# A minibinder against the strand edge and helical face of a carrier domain-containing protein

The binder covers an exposed strand edge, the face of a neighbouring helix and some flanking loops on its target, a carrier domain-containing protein from Alphaproteobacteria. It has 76 residues, and lays its first strand along the target's strand while its third and fourth helices meet the helical face.

Target sequence: MADLNESYIIDLRRALVEAICMVSAQRQEAASGNKGDTLFIGSAEVSEVLVLLLSEFVEGVPDLRTPADVRRMSDIIGKKIRLNIADIRRGRTETGARPTSSIVIRGN

Starting binder sequence: SDYLAIRREDVIDAAVGARSLEEAERRAREIARRHGGRGPLIHVELVLSVVFRAGFPGPPTREELREALDDFLRER

In silico complex, binder last:
Amino acid sequence: MADLNESYIIDLRRALVEAICMVSAQRQEAASGNKGDTLFIGSAEVSEVLVLLLSEFVEGVPDLRTPADVRRMSDIIGKKIRLNIADIRRGRTETGARPTSSIVIRGN
Amino acid sequence: SDYLAIRREDVIDAAVGARSLEEAERRAREIARRHGGRGPLIHVELVLSVVFRAGFPGPPTREELREALDDFLRER
């Protein structure tokens, strides 16, 4: 199991979300000439960029040499995505407050 | 194209008068659930960033949060 730096992950997640919101707001204001009361974030465009960035980092993984290696890695990533989606959906159905020590902003 | 929509007033409503980041987080989650729950991570993170930027000494006012949100979205 990889030994991930949780504080680094938290900082990166915050910075990425902040950038997504800032760029979306700036483009929206430039296009319409005003701020509006609602921030619109292009989900498909954000997803495309995140997949491209992820792909670049994955390409650099040691032992990723053959098409079979790439397929195996894709399967691992797909499983992580499914688990994360389940976690997100579980948070939507909870009615009580979660412990603050486990702020769900941290990614897994 | 599909959009995630975040109302500026929902960000402010989650944070106004909050005595802690934890309280603002709980409110942001509740607001996201009531509106279909789309983008809970982005909504919560934006709320927390705005509260942090608004600063204290006391629970933030609506005006302080509007200024903080505007400043945050324009910065860089």

Nothing here is measured in a laboratory: both the structures and the effects of substitutions are computed predictions. Each candidate is made from the parent sequence, the best design so far, and replaces it only by ranking better.

## The strand tip and the helical face

Q: What does glutamine in place of Asp2 do in the binder's opening loop?

A: The ranking stays about the same. Either residue makes a backbone-to-backbone hydrogen bond with target Ser43, which probably explains why the side chain matters little. A new salt bridge between binder Arg53 and target Glu18 brings no evident benefit.

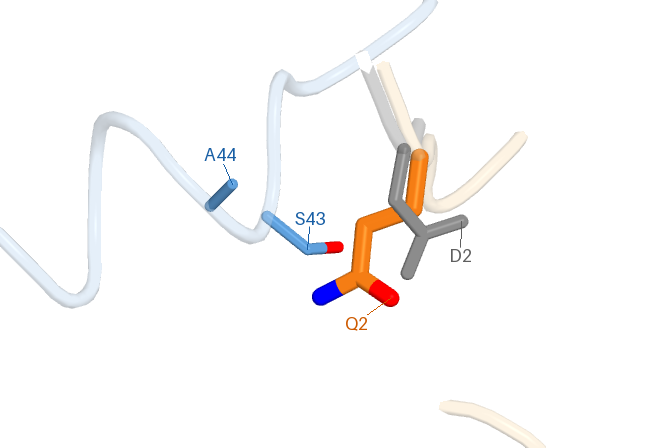
Glutamine (orange) in place of binder Asp2 (gray), with target Ser43 and Ala44 in blue. These views use one predicted model apiece and draw its polar contacts as dashes; only those that persist from model to model count as bonds in the text.

Q: How does arginine in place of Phe52, in the binder's third helix, fare?

A: It ranks better and joins the parent sequence. Phenylalanine has no steady contact with the target, whereas arginine lies against target Arg14, although both are positive. That pairing is an unlikely source of the gain, which may come from the fourth helix: binder Phe72 now touches target Met22, the backbone of binder Leu73 hydrogen-bonds to target Gln26, and binder Arg74 forms a salt bridge with target Glu29.

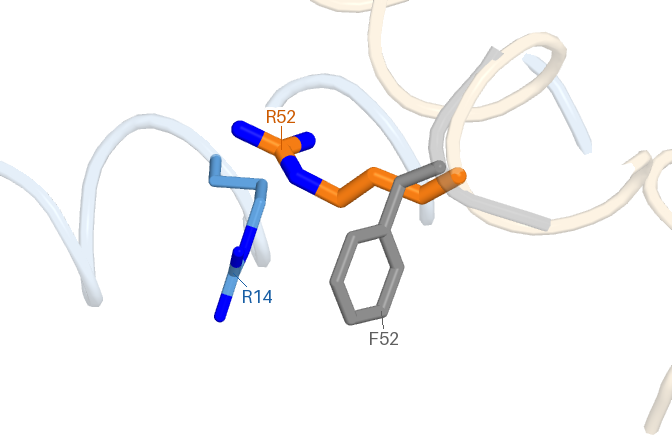
Arginine in place of binder Phe52, beside target Arg14.

Q: What follows from tyrosine in place of Leu73, in the binder's fourth helix?

A: Binding is predicted to weaken. Leucine rests against the target's small Cys21 and Ala25. Tyrosine keeps Ala25 and reaches target Leu39, but gives up Cys21 and the backbone bond to target Gln26. Binder Arg74 also loses its salt bridge, and binder Arg8 its hydrogen bond to target Gly36, suggesting that the ring is too bulky here.

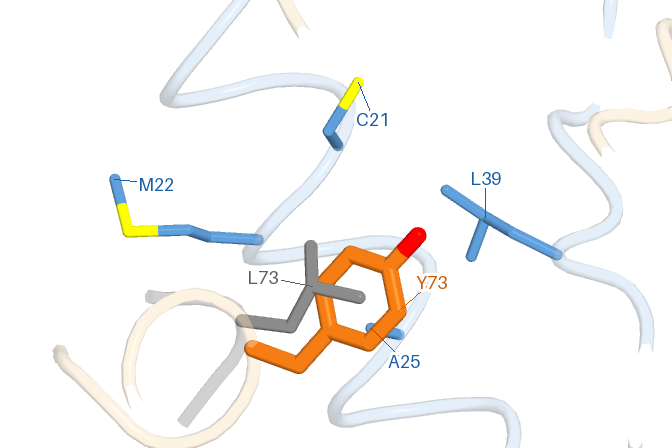
Tyrosine in place of binder Leu73, with target Cys21, Met22, Ala25 and Leu39.

Q: And lysine in place of Glu45, in the binder's third helix?

A: This candidate ranks far worse. Glutamate forms a salt bridge with target Arg13 and lies against target Arg14 and Val17. Lysine keeps the Val17 contact but puts a positive charge near Arg13, probably turning attraction into repulsion. Contacts with target Ile88 and Arg92 disappear as well.

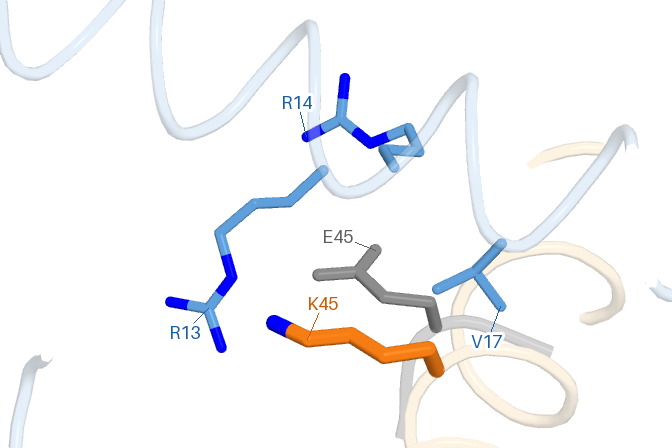
Lysine in place of binder Glu45, with target Arg13, Arg14 and Val17.

## The loops and the paired strand

Q: What happens when the binder has asparagine in place of Arg7, in its first strand, and glutamate in place of Gly36, in a loop?

A: The pair ranks worse. Position 7 still only grazes target Asp37 and Thr38, and position 36 keeps its backbone hydrogen bond to target Arg92. The contacts do not explain the drop, and neither substitution can be singled out.

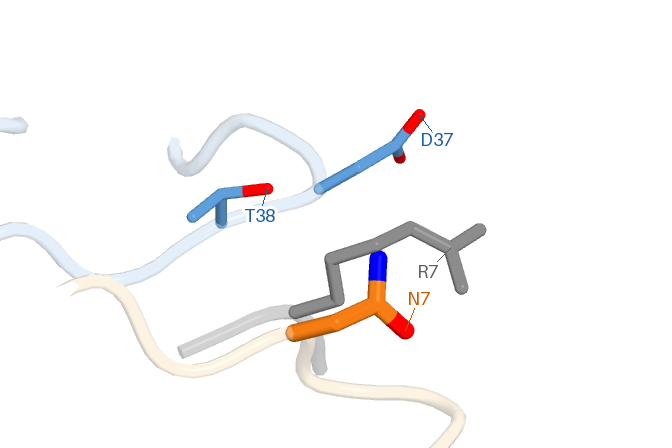
Asparagine in place of binder Arg7, near target Asp37 and Thr38.

Q: What is the effect of glycine in place of Glu75, in the loop at the binder's tail?

A: It is predicted to strengthen binding and is carried forward. Glutamate makes a backbone hydrogen bond to target Gln26, while glycine merely brushes target Met22 and Gln26, so added contact is not the reason. A more flexible tail or the removal of a negative charge might help.

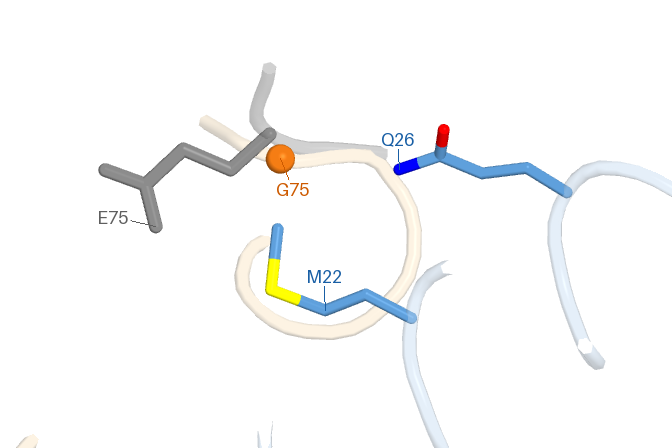
Glycine in place of binder Glu75, near target Met22 and Gln26.

Q: How does the binder's first strand respond to isoleucine in place of Leu4?

A: Predicted binding is essentially unchanged. Isoleucine preserves the backbone pairing with target Ile41, but loses leucine's packing against that residue and its backbone bond to target Ser43. New contacts may compensate, as binder Ile42 meets target Ile41 and binder Arg29 meets target Arg98.

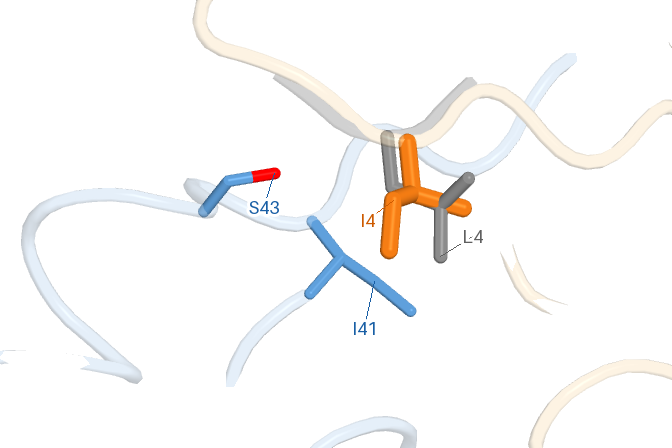
Isoleucine in place of binder Leu4, with target Ile41 and Ser43.

Q: What about tryptophan in place of Leu4, together with leucine in place of Arg74 in the binder's fourth helix?

A: Together they rank far worse. Tryptophan keeps the backbone pairing with target Ile41, but leans on target Ser43 instead of Ile41 and loses the hydrogen bond to that serine. Leucine touches target Glu29 but, being uncharged, cannot replace arginine's salt bridge. The large ring, the lost charge pair or both could be responsible.

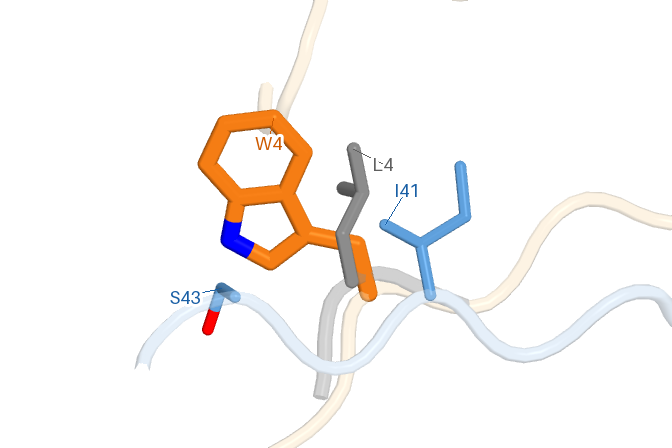
Tryptophan in place of binder Leu4, with target Ile41 and Ser43.

## The binder's helices and the strand edge

Q: Where does phenylalanine in place of binder Glu45 rank?

A: It ranks worse than the parent sequence. The ring lies across target Arg13, Arg14 and Val17, but the salt bridge to Arg13 is gone, and binder Ser49 no longer fits closely against target Glu18. Taken with the lysine result, this suggests that the position needs negative charge more than bulk.

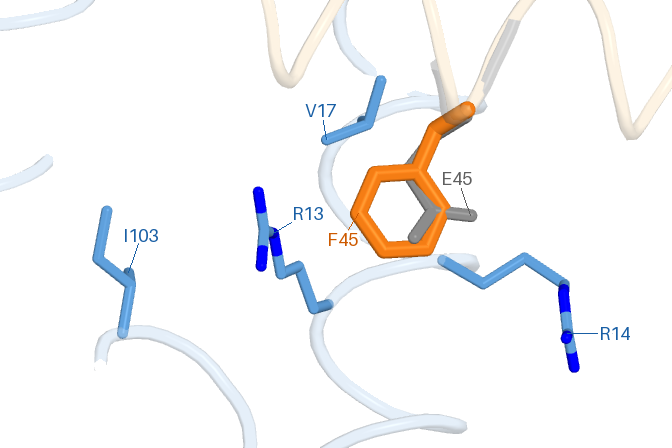
Phenylalanine in place of binder Glu45, with target Arg13, Arg14, Val17 and Ile103.

Q: What does phenylalanine in place of binder Leu73 do?

A: The prediction is weaker binding. Like tyrosine, it contacts target Ala25 and Leu39 while losing target Cys21 and the backbone bond to target Gln26. Because phenylalanine has no hydroxyl group, the likely problem in both candidates is the size and flat shape of the ring.

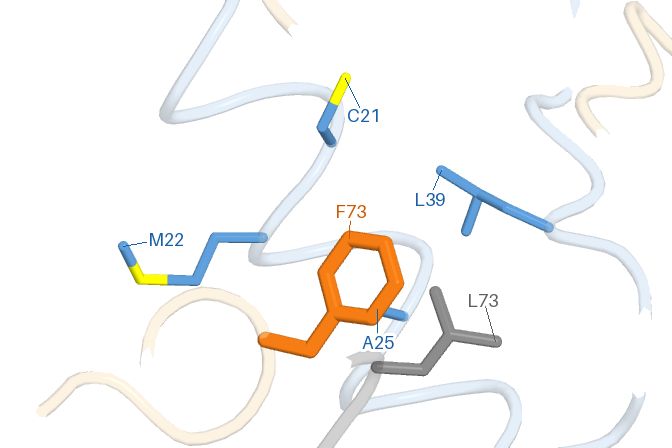
Phenylalanine in place of binder Leu73, with target Cys21, Met22, Ala25 and Leu39.

Q: How does alanine in place of Pro40, early in the binder's third helix, compare?

A: It comes out about level. Proline sits against target Ile88, whereas alanine makes no lasting contact with the target. This small nonpolar contact therefore seems dispensable.

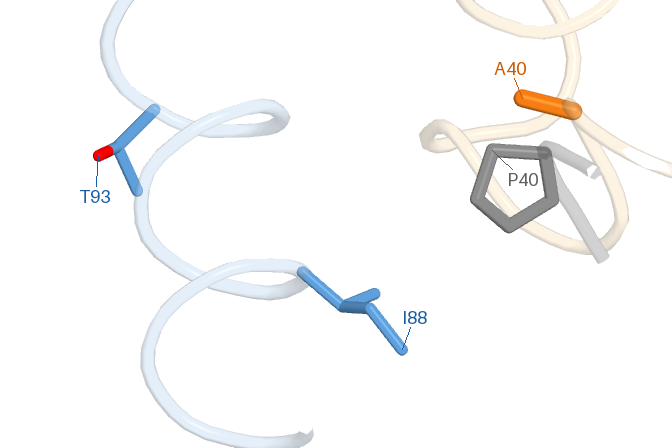
Alanine in place of binder Pro40, near target Ile88 and Thr93.

Q: What if the binder's first strand carries phenylalanine in place of Leu4 and glutamine in place of Arg7?

A: The candidate ranks worse. Phenylalanine retains leucine's contacts with target Ile41 and Ser43, and glutamine touches and hydrogen-bonds to target Thr38, which arginine only skims. These contacts leave the result unexplained. Both candidates with an aromatic residue at position 4 rank lower, but each carries a second substitution.

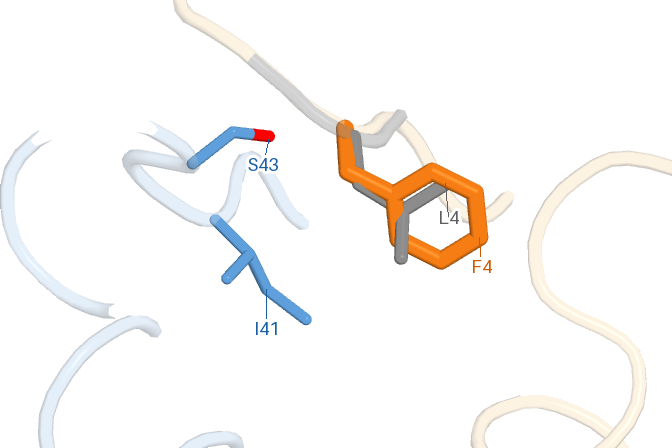
Phenylalanine in place of binder Leu4, with target Ile41 and Ser43.

Q: What comes of glutamine in place of Arg8, in the binder's first helix?

A: It is predicted to weaken binding. Glutamine keeps the hydrogen bonds to the backbone of target Gly36 and Asp37 and still lies against Asp37, but loses arginine's contact with target Lys35. Binder Leu73 also loses its bond to target Gln26. Arginine's longer side chain may cover this target loop more fully.

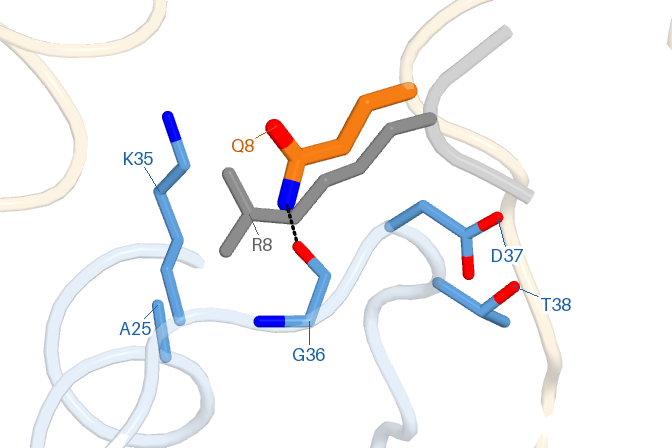
Glutamine in place of binder Arg8, with target Lys35, Gly36 and Asp37.

Q: And glutamine in place of Arg29, in the binder's second helix?

A: The ranking hardly moves. Arginine has no stable target partner in the parent sequence, and glutamine only just reaches target Arg106. The position appears too peripheral for this change of charge to count.

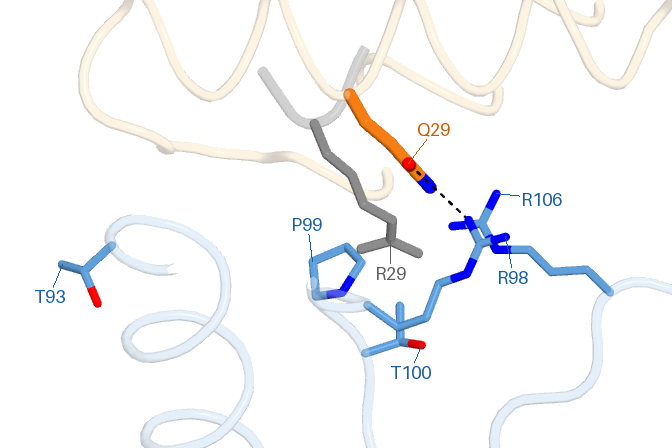
Glutamine in place of binder Arg29, near target Arg98 and Arg106.

## Around target Glu18 and along the rim

Q: How does the binder fare with isoleucine in place of Gly37, in a loop, and leucine in place of Phe72, in its fourth helix?

A: It ranks better, and both substitutions enter the parent sequence. Glycine's faint contact with target Ile88 gives way to no steady contact for isoleucine. Leucine stays against target Glu18 but leaves target Met22. Binder Glu45 shifts its packing from target Arg14 to Arg13, binder Leu4 loses its packing with target Ile41, and binder Leu73 loses its bond to target Gln26. The contacts give no clear reason for the gain, and neither substitution can take the credit alone.

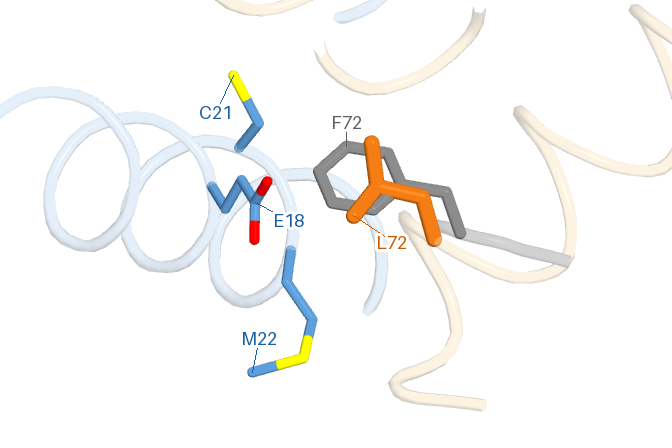
Leucine in place of binder Phe72, with target Glu18, Cys21 and Met22.

Q: What is the result of lysine in place of Ser49, in the binder's third helix?

A: Modelled binding weakens. Serine sits against target Glu18 and hydrogen-bonds to it. Lysine forms a salt bridge with that glutamate, but also presses against the target's positive Arg14. Repulsion or crowding plausibly outweighs both the bridge and the contacts gained elsewhere with target Arg13, Gln26 and Arg92.

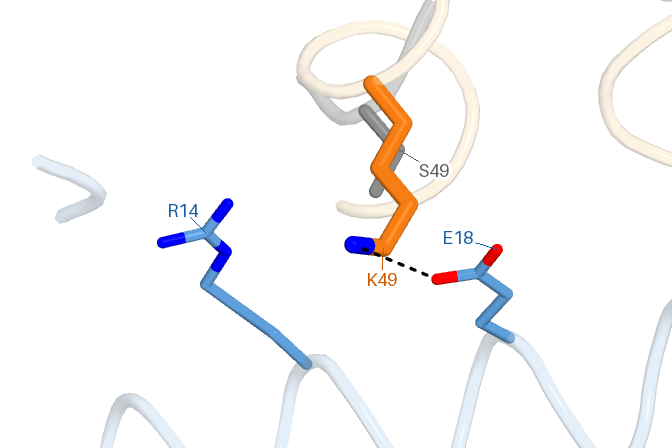
Lysine in place of binder Ser49, with target Arg14 and Glu18.

Q: What happens with leucine in place of Tyr3, in the binder's first strand?

A: The two rank about equally. Both side chains rest on target Phe40, so a nonpolar surface seems sufficient without a ring. Next door, binder Leu4 regains its packing with target Ile41 and loses its backbone bond to target Ser43.

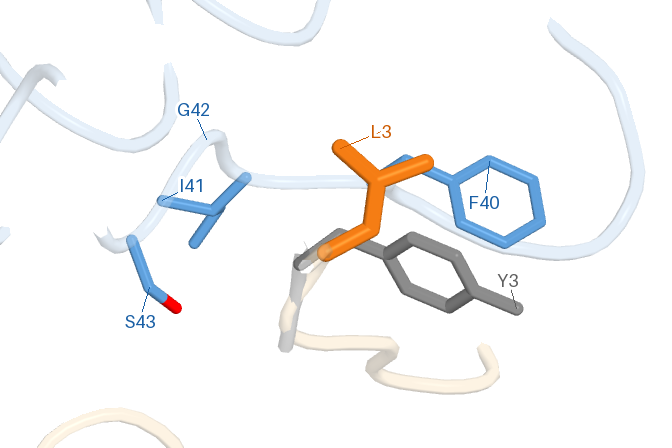
Leucine in place of binder Tyr3, with target Phe40, Ile41, Gly42 and Ser43.

Q: How does proline in place of binder Arg7 affect the design?

A: It makes no clear difference to the ranking. Proline, like arginine, makes only glancing contact with target Asp37 and Thr38, while binder Arg8 now has its charge near that of target Lys35. Proline often disrupts strands because it lacks a backbone NH, but the bonds to the target here come from binder Ile6 and Arg8, which may explain the tolerance.

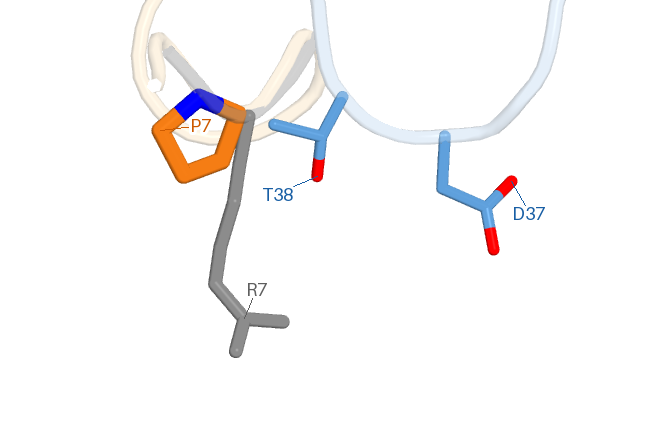
Proline in place of binder Arg7, near target Asp37 and Thr38.

Q: What does histidine in place of Leu41 do in the binder's third helix?

A: Predicted binding stays much as it is. Leucine has no persistent target contact in the parent sequence, and histidine reaches target Ile88. As at binder position 40, touching Ile88 appears to matter little.

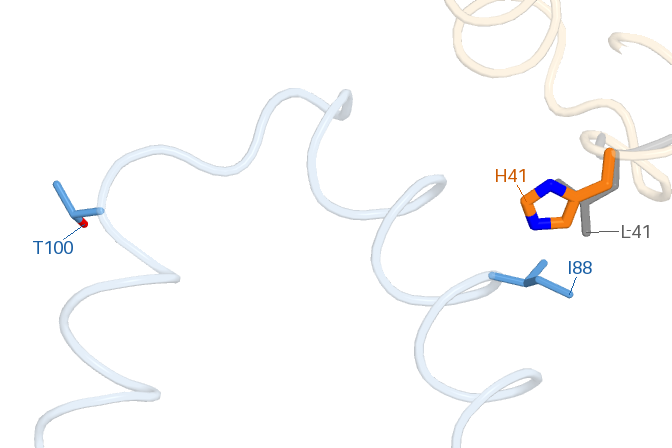
Histidine in place of binder Leu41, near target Ile88 and Thr100.

## The whole interface

The best design carries isoleucine in place of Gly37, arginine in place of Phe52, leucine in place of Phe72 and glycine in place of Glu75. It ranks far better than the starting binder, and its interface is predicted with confidence.

Final binder sequence: SDYLAIRREDVIDAAVGARSLEEAERRAREIARRHGIRGPLIHVELVLSVVRRAGFPGPPTREELREALDDLLRGR

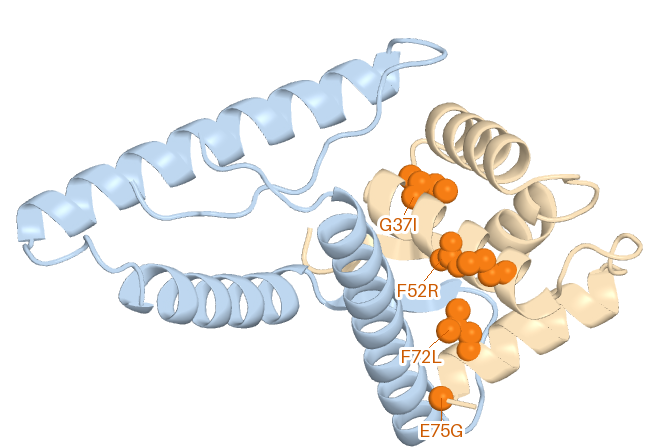
The final complex, with the target in pale blue, the binder in pale orange and the side chains that differ from the start as orange spheres.

The predictions favor a binder that pairs its backbone with the target's strand edge, through positions 2, 4, 6 and 8 against target Ser43, Ile41, Leu39 and Asp37. Tyrosine or leucine at position 3 covers target Phe40, leucine or isoleucine suits position 4, and arginine is preferred to glutamine at position 8.

On the helical face, the clearest preferences are a negative glutamate at binder position 45 beside target Arg13, a small polar serine at 49 against target Glu18, and leucine at 73 over target Cys21 and Ala25. Arginine is favored over phenylalanine at 52 and glycine over glutamate at 75, while isoleucine at 37 and leucine at 72 are supported only as a pair. Binder Ile42 and Leu46 cover target Val17 and Cys21, and binder Asp70 and Arg74 form salt bridges with target Lys35 and Glu29, though none of these is tested alone.

The predictions argue against lysine at 45 or 49, near the target's arginines, and against aromatic rings at 45 or 73. With less certainty, they also argue against a ring at position 4 and against giving up the charge at 74.